The target was the DUF6705 domain-containing protein from Acetobacteroides hydrogenigenes.

Target sequence: MIEKALKLLLGGFLVASTLACFGQQPFRYYKQEGAVGRYVGTWQAKTDTSCFTLKLFKCRVVYDDYDVEGVGGTYEYTLNGKLVYSCLNLQQDTVCKWFSKRLPITAANYQTGIPDSVSLVLSFRDWLKNKSTFGRITISNGFLEWQIRHYSDHHSLTIDGKPISPPLSEGWSVPIRAILRRVE

Starting minibinder sequence: MEFLISVATKFLREHGIPVYEEELEQIDKALKIMPSSMSVEDKLIRIREGFPGREDFVDFLYEKVKEAQ

Structure prediction before any mutation:
């Protein structure tokens, strides 16, 4: 039943979006023209030992009755002259689910009442480490700041004193924090 | 797992607190290994007991499960 309701909501959402153009706006308080556009492009943080590249593009973030302009992304990371991981060649989806397994990066502003989007809530899937986290991407003075949360924020579930799952791998295959500049 | 992701996304928007995919996978696995004779609501009570730091999310999930019935 819940799965059918989700499929009906997605289908009904497309129809409702068409109809809503005539009388009322969708429930998306923080959507602003051009706010997401400032994130679009190729960004790079380069040090003596590392190069972190983000390729960001517009992507509608959709689930249930939520539909906002957001950002999808792919990345590449080299460390000490060695490729750690690259997925820059992935297809740029125009519609994304939060926690998408098709893209490692999705971002959107989920807070209402913000006059301009200066940062987006980031969802990051580390395919090399097979784990995920949240963070933020922020535009300041023409630079993009990347920050992901530390693994220590994950909580463990136990049933009858036994953990349900083994502990996650240590560390991330990308920087926890980086300042990137647009490189196109 | 789709429902759990939907509830977690609503929780993030409403309370500003992220729930990670790996945490949702633990809930999903726990629901599957507990006896089918237990109601989902009773399973969630047990999950709440074993999930320190996520009690507020599990309570939110419980409410969403009740609304879906």
């Amino acid at each position: 039943m819940i799965e059918k309701a989700l499929k009906l909501l997605l289908g009904g959402f497309l129809v409702a979006s068409t109809l809503a153009c005539f009388g009322q706006q969708p429930f998306r308080y923080y959507k602003q023209e051009g706010a997401v556009g400032r994130y679009v492009g190729t960004w790079q943080a380069k040090t003596d030992t590392s190069c972190f590249t983000l390729k960001l593009f517009k992507c509608r973030v959709v689930y249930d009755d939520y539909d906002v302009e957001g950002v999808g992304g792919t990345y590449e990371y080299t460390l000490n002259g060695k490729l750690v991981y690259s997925c820059l060649n992935l297809q740029q989806d125009t519609v994304c689910k939060w926690f998408s397994k098709r893209l490692p990066i999705t971002a959107a502003n989920y807070q209402t009442g913000i006059p301009d989007s200066v940062s987006l809530v980031l969802s990051f899937r580390d395919w090399l480490k097979n784990k995920s986290t949240f963070g933020r991407i922020t535009i300041s003075n023409g630079f993009l700041e990347w920050q992901i949360r530390h693994y220590s924020d994950h909580h463990s579930l136990t049933i009858d004193g036994k953990p349900i799952s083994p502990p996650l791998s240590e560390g991330w295959s990308v920087p926890i924090r980086a300042i990137l500049r647009r490189v196109e | 797992m789709e429902f759990l992701i939907s509830v977690a996304t609503k929780f993030l928007r409403e309370h500003g607190i992220p729930v990670y995919e790996e945490e949702l996978e633990q809930i999903d696995k726990a629901l599957k290994i507990m006896p089918s004779s237990m109601s989902v609501e009773d399973k969630l009570i047990r999950i709440r007991e074993g999930f320190p730091g996520r009690e507020d999310f599990v309570d939110f999930l419980y409410e969403k499960v009740k609304e879906a019935q």

All structures and outcomes described here were computed predictions, not experimental measurements.

## Variant 1

The starting design, the first reference, received p.Thr9Ile + p.Glu21Leu. In helix 1, Thr9 had packed against target Tyr63 and Trp98; in helix 2, Glu21 had touched target Phe99 and formed salt bridges with Lys101 and Arg125. The predicted verdict was an improved binder, and it became the reference. Ile9 additionally reached target Tyr110, while Leu21 lay against Phe99, Arg125 and Ser132. Nonpolar side chains probably suited this aromatic surface, although neither substitution was tested alone.

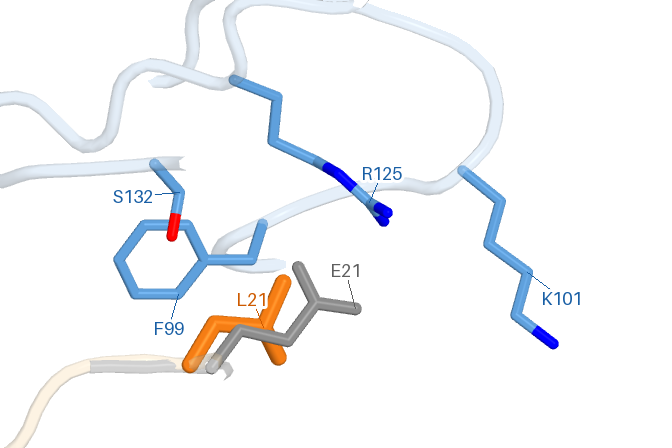
Binder p.Glu21Leu near target Phe99, Lys101, Arg125 and Ser132, with the old side chain gray, the new one orange and target residues blue. These views use one predicted model apiece and draw its polar contacts as dashes; the text counts only contacts that most of the models share.

## Variant 2

In p.Glu2Ala + p.Phe51Val, the binder lost a helix 1 salt bridge to target Lys97 and a loop aromatic that had rested on target His155, Ser156 and Leu157. Binding was predicted to fall sharply. The pose shifted, Ala2 only grazed target Tyr63, and Val51 retained just Leu157. The missing charge, the smaller side chain or both could have been responsible.

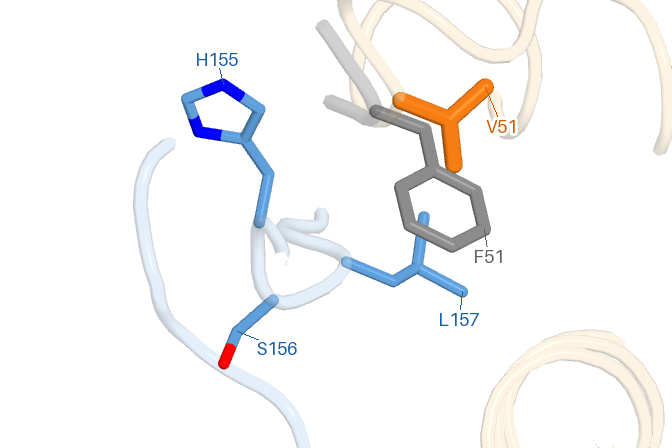
Binder p.Phe51Val near target His155, Ser156 and Leu157.

## Variant 3

The substitution p.Glu23Met replaced a helix 2 residue that had packed against target His154 and hydrogen-bonded to His155, including its backbone. Computed binding was far weaker. No reliable pose emerged, leaving the new contacts unknown. Methionine's inability to reproduce the carboxylate's hydrogen bonds was a plausible cause.

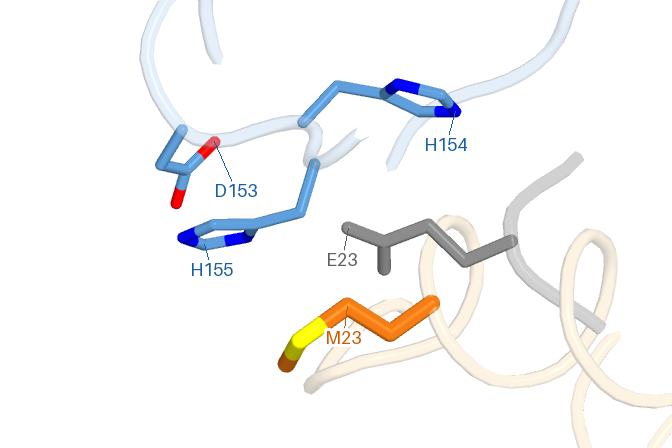
Binder p.Glu23Met, overlaid on the earlier design's pose, near target Asp153, His154 and His155.

## Variant 4

The loop substitution p.Pro52Glu altered a residue that had only brushed target His155 and Ser156. The predicted effect on binding was neutral. Glu52 made only marginal contact with His155, suggesting that this side chain contributed little in either form.

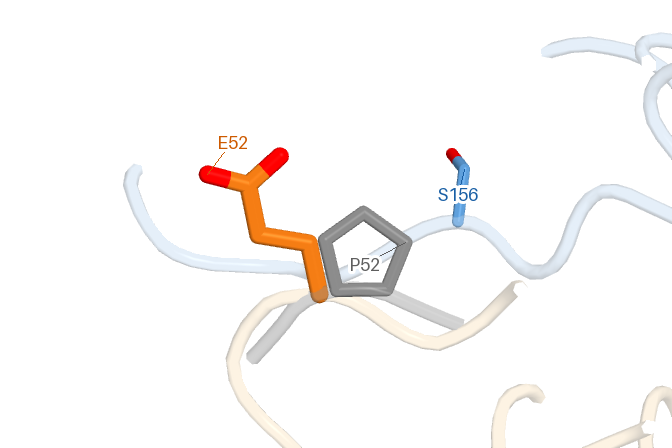
Binder p.Pro52Glu near target Ser156.

## Variant 5

Before p.Leu21Ile + p.Gly50Ala, Leu21 had contacted target Phe99, Arg125 and Ser132, and Gly50 in helix 3 had shared a backbone hydrogen bond with target Thr158. The pair shifted predicted binding unfavorably. Ala50 preserved that bond, but Ile21 touched only Phe99, and binder Ile47 lost target Leu157. Isoleucine's branching near the backbone may have limited its reach, or the added methyl at position 50 may have disturbed nearby packing.

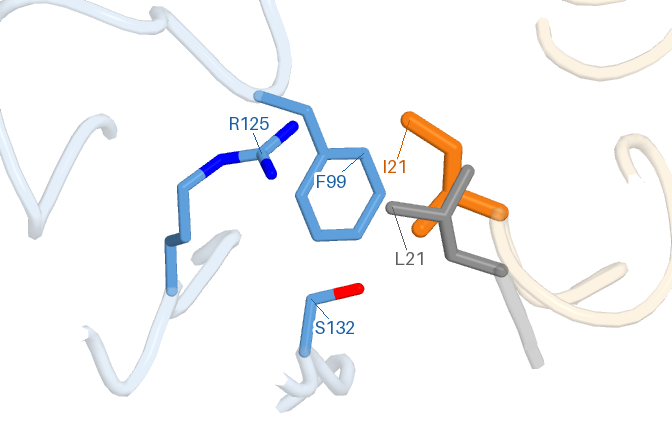
Binder p.Leu21Ile near target Phe99, Arg125 and Ser132.

## Variant 6

The pair p.Glu2Gln + p.Arg54Tyr changed the partner of target Lys97 and a loop residue lying against target His155. With these substitutions, modelled binding weakened greatly. Tyr54 still packed on His155, whereas Gln2 had no stable target contact. As in variant 2, a large predicted loss accompanied removal of the Glu2 charge, implicating the salt bridge without isolating it.

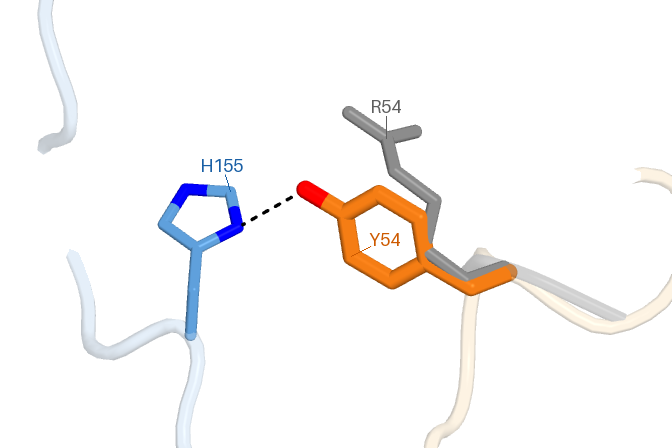
Binder p.Arg54Tyr near target His155, with the old binder overlaid on the new pose.

## Variant 7

Helix 1 received p.Ile5Glu + p.Leu12Tyr, at residues that had barely reached target Trp98 and Phe134, respectively. This variant was predicted to be an improved binder and became the reference. Glu5 packed against target Phe99, and Tyr12 against Tyr110, Thr112 and Val121. Binder Leu24 also gained Phe99, although Ile9 lost Tyr110 and Leu21 lost Ser132. Both new side chains appeared to make better use of underoccupied surface, but their contributions could not be separated.

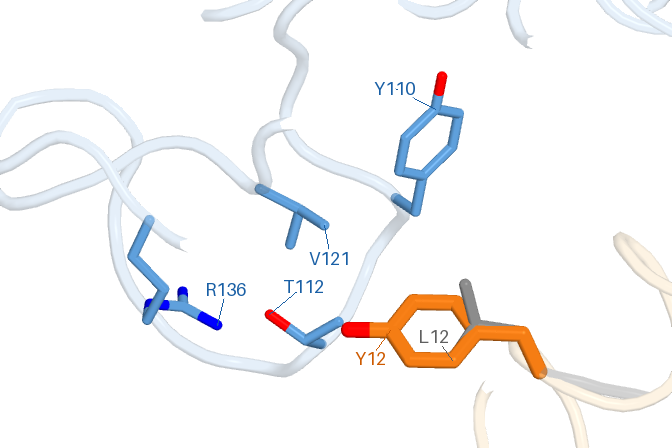
Binder p.Leu12Tyr near target Tyr110, Thr112, Val121 and Arg136, with the old binder overlaid on the new pose.

## Variant 8

In p.Leu24Thr + p.Gly50Tyr, the substituted residues were a helix 2 leucine resting on target Phe99 and the glycine bonded to target Thr158. Binding was expected to go down. Tyr50 kept the backbone bond and added packing with target Leu157 and Ile159, but the pose moved, and both Thr24 and binder Glu5 were out of contact with Phe99. Uncovering that ring may have outweighed the new packing. Alternatively, position 50 may have had little room for a side chain, consistent with variant 5.

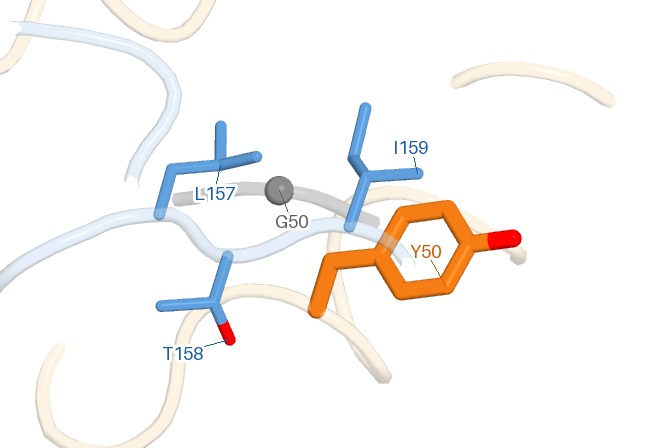
Binder p.Gly50Tyr near target Leu157, Thr158 and Ile159.

## Variant 9

The substitution p.Asp56Ala removed a helix 4 charge that had no persistent target contact. Computed binding was essentially unaltered. Ala56 also stayed clear of the target, as expected for a position outside the interface.

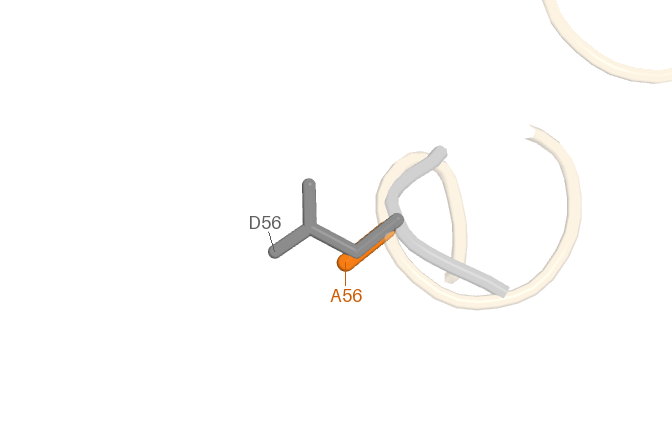
Binder p.Asp56Ala, with no target residue close enough to be drawn.

## Variant 10

Near the end of helix 4, p.Lys66Pro replaced another residue without a stable target contact. The effect on predicted binding was neutral. Pro66 made no lasting contact either. Proline usually disrupts helices, but one so near the binder's C-terminus was probably too peripheral to matter.

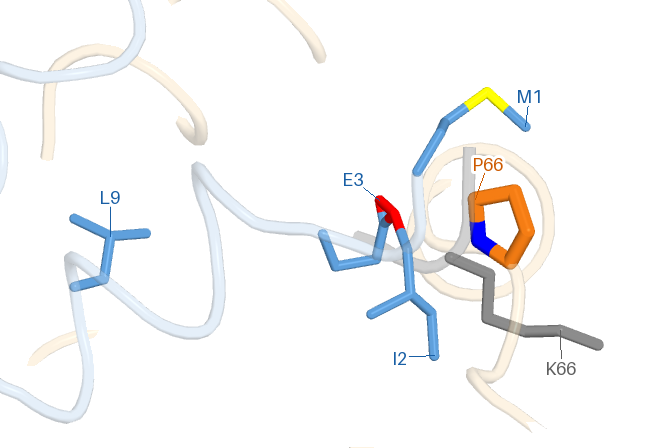
Binder p.Lys66Pro near target Met1, Ile2, Glu3 and Leu9.

## Variant 11

The pair p.Pro18Ile + p.Lys66Glu changed a loop proline packed against target Phe134 and the noncontacting helix 4 lysine. It left predicted binding about where it was. Ile18 touched target Phe134 and Arg149, while Glu66 remained unengaged. The added contact evidently brought no net benefit in this combination.

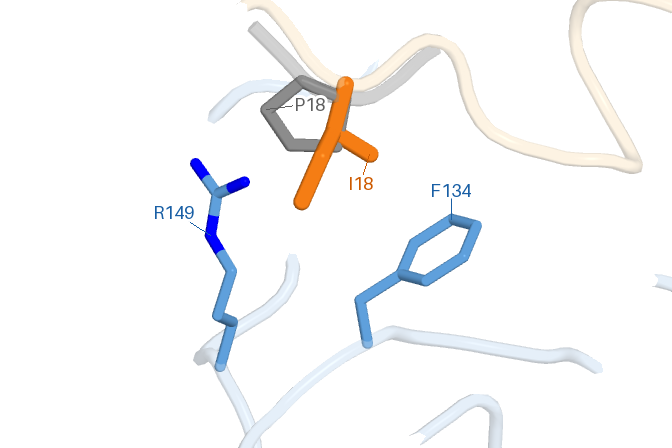
Binder p.Pro18Ile near target Phe134 and Arg149.

## Variant 12

Before p.Phe3Leu + p.Arg46Tyr, Phe3 in helix 1 had touched target Phe13, and Arg46 in helix 3 had formed a salt bridge with target Asp160. With both substitutions, modelled binding held steady. Leu3 lay against target Leu6 and Lys7, and Tyr46 only skimmed Ile159 and Asp160. The salt bridge therefore seemed dispensable, unless the other substitution compensated for it.

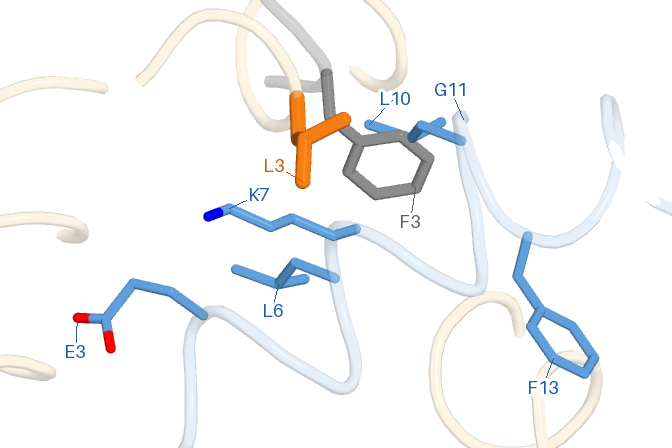
Binder p.Phe3Leu near target Glu3, Leu6, Lys7, Leu10, Gly11 and Phe13.

## Variant 13

In p.Glu41Asp + p.Tyr62Met, the helix 3 glutamate had touched target Ile2, while the helix 4 tyrosine had lacked a steady partner. The predicted verdict was an equivalent binder. Neither new residue held a target contact, suggesting that packing against the target's N-terminus mattered little.

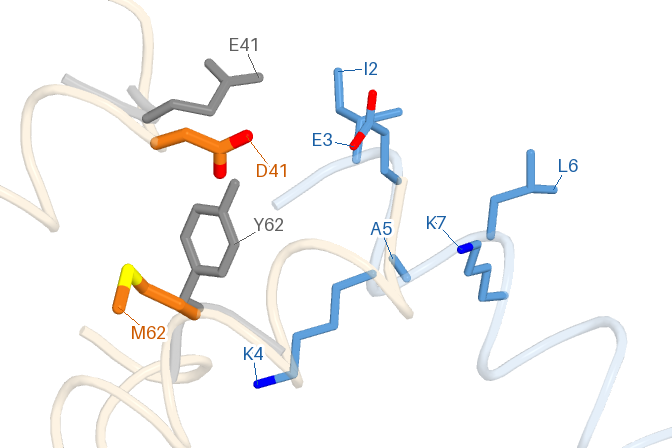
Binder p.Glu41Asp + p.Tyr62Met, shown with target residues Ile2 through Lys7.

## Variant 14

The substitution p.Glu63Gln neutralized a helix 4 residue with no lasting target contact. Binding was predicted to stay flat. Gln63 likewise had no partner, so the charge was probably unimportant. Elsewhere, binder Glu22 gained packing and a hydrogen bond with target His154, and binder Ser6 lost target Asp64.

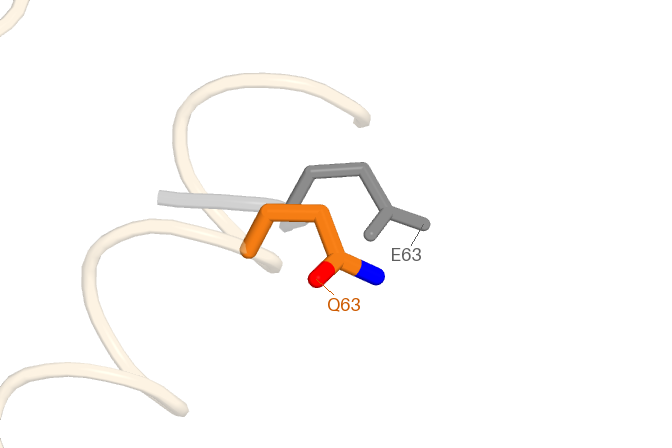
Binder p.Glu63Gln, with no target residue near enough to be shown.

## Variant 15

In helix 2, p.Lys29Ser shortened a residue that had packed against target Ile164 and hydrogen-bonded to its backbone. Computed binding was effectively unchanged. Ser29 scarcely touched Ile164, and binder Glu22 again bonded to target His154. The lysine's contacts, probably at the exposed rim, appeared to be expendable.

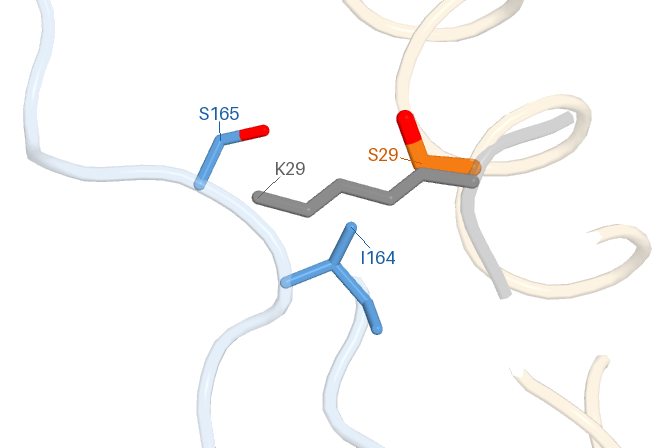
Binder p.Lys29Ser near target Ile164 and Ser165.

## Variant 16

The substitution p.Pro18Leu altered the loop residue resting on target Phe134. Its predicted effect on binding was favorable, and it became the reference. Leu18 still packed against Phe134, while binder Glu22 gained the bond to target His154, Ser6 lost target Asp64 and Tyr12 lost target Val121. These contacts did not explain the gain, since the same Glu22 bond had appeared in neutral variants. Leucine may have fitted the ring or loop better than proline or the isoleucine of variant 11.

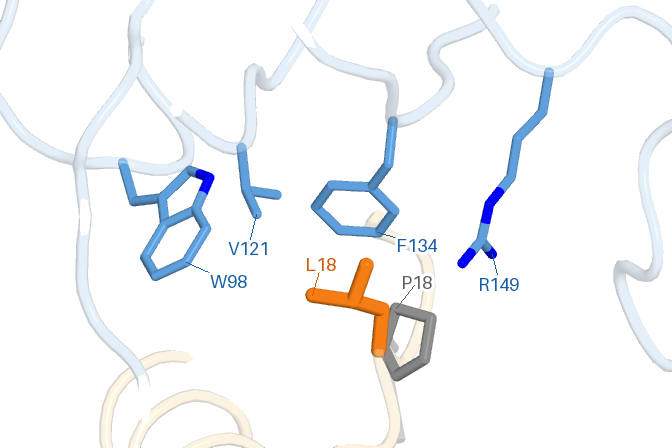
Binder p.Pro18Leu near target Trp98, Val121, Phe134 and Arg149.

## Final design and target preferences

The best design was variant 16, which carried p.Ile5Glu + p.Thr9Ile + p.Leu12Tyr + p.Pro18Leu + p.Glu21Leu. It was predicted to bind far better than the starting design, with a confidently modelled interface.

Final sequence: MEFLESVAIKFYREHGILVYLEELEQIDKALKIMPSSMSVEDKLIRIREGFPGREDFVDFLYEKVKEAQ

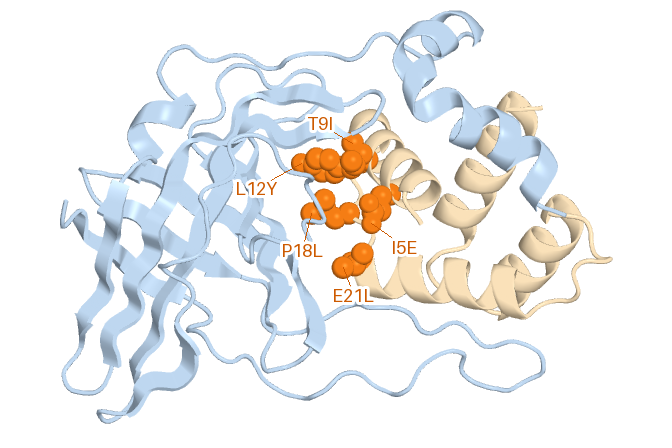
The final complex, with the target pale blue, the binder pale orange and side chains differing from the start as orange spheres.

The predictions favored covering the target's aromatic residues with substantial nonpolar side chains: binder Ile9 on Tyr63, Tyr66 and Trp98, Leu21 and Leu24 on Phe99, and Leu18 on Phe134. Binder Tyr12 and Glu5 combined packing here with hydrogen bonds to target Gln111 and Tyr63, respectively.

Along the target's His154 to Thr158 loop, the predictions favored polar partners alongside aromatic packing. The clearest case was binder Glu23, hydrogen-bonded to His155. Paired substitutions also supported retaining binder Phe51 against His155 to Leu157, Gly50 beside Thr158 and Arg54 against His155, as well as an acidic residue at position 2 for target Lys97. Binder Tyr20, Glu22 and Gln26 contributed further hydrogen bonds but were never varied.

Binder positions 3, 29, 41, 46 and 52 and the tested helix 4 sites appeared tolerant. The predictions argued against replacing Glu23 with a nonpolar residue and, less conclusively, against neutralizing Glu2, shrinking Phe51, enlarging Gly50, placing tyrosine at position 54, or exchanging Leu21 or Leu24 for β-branched residues.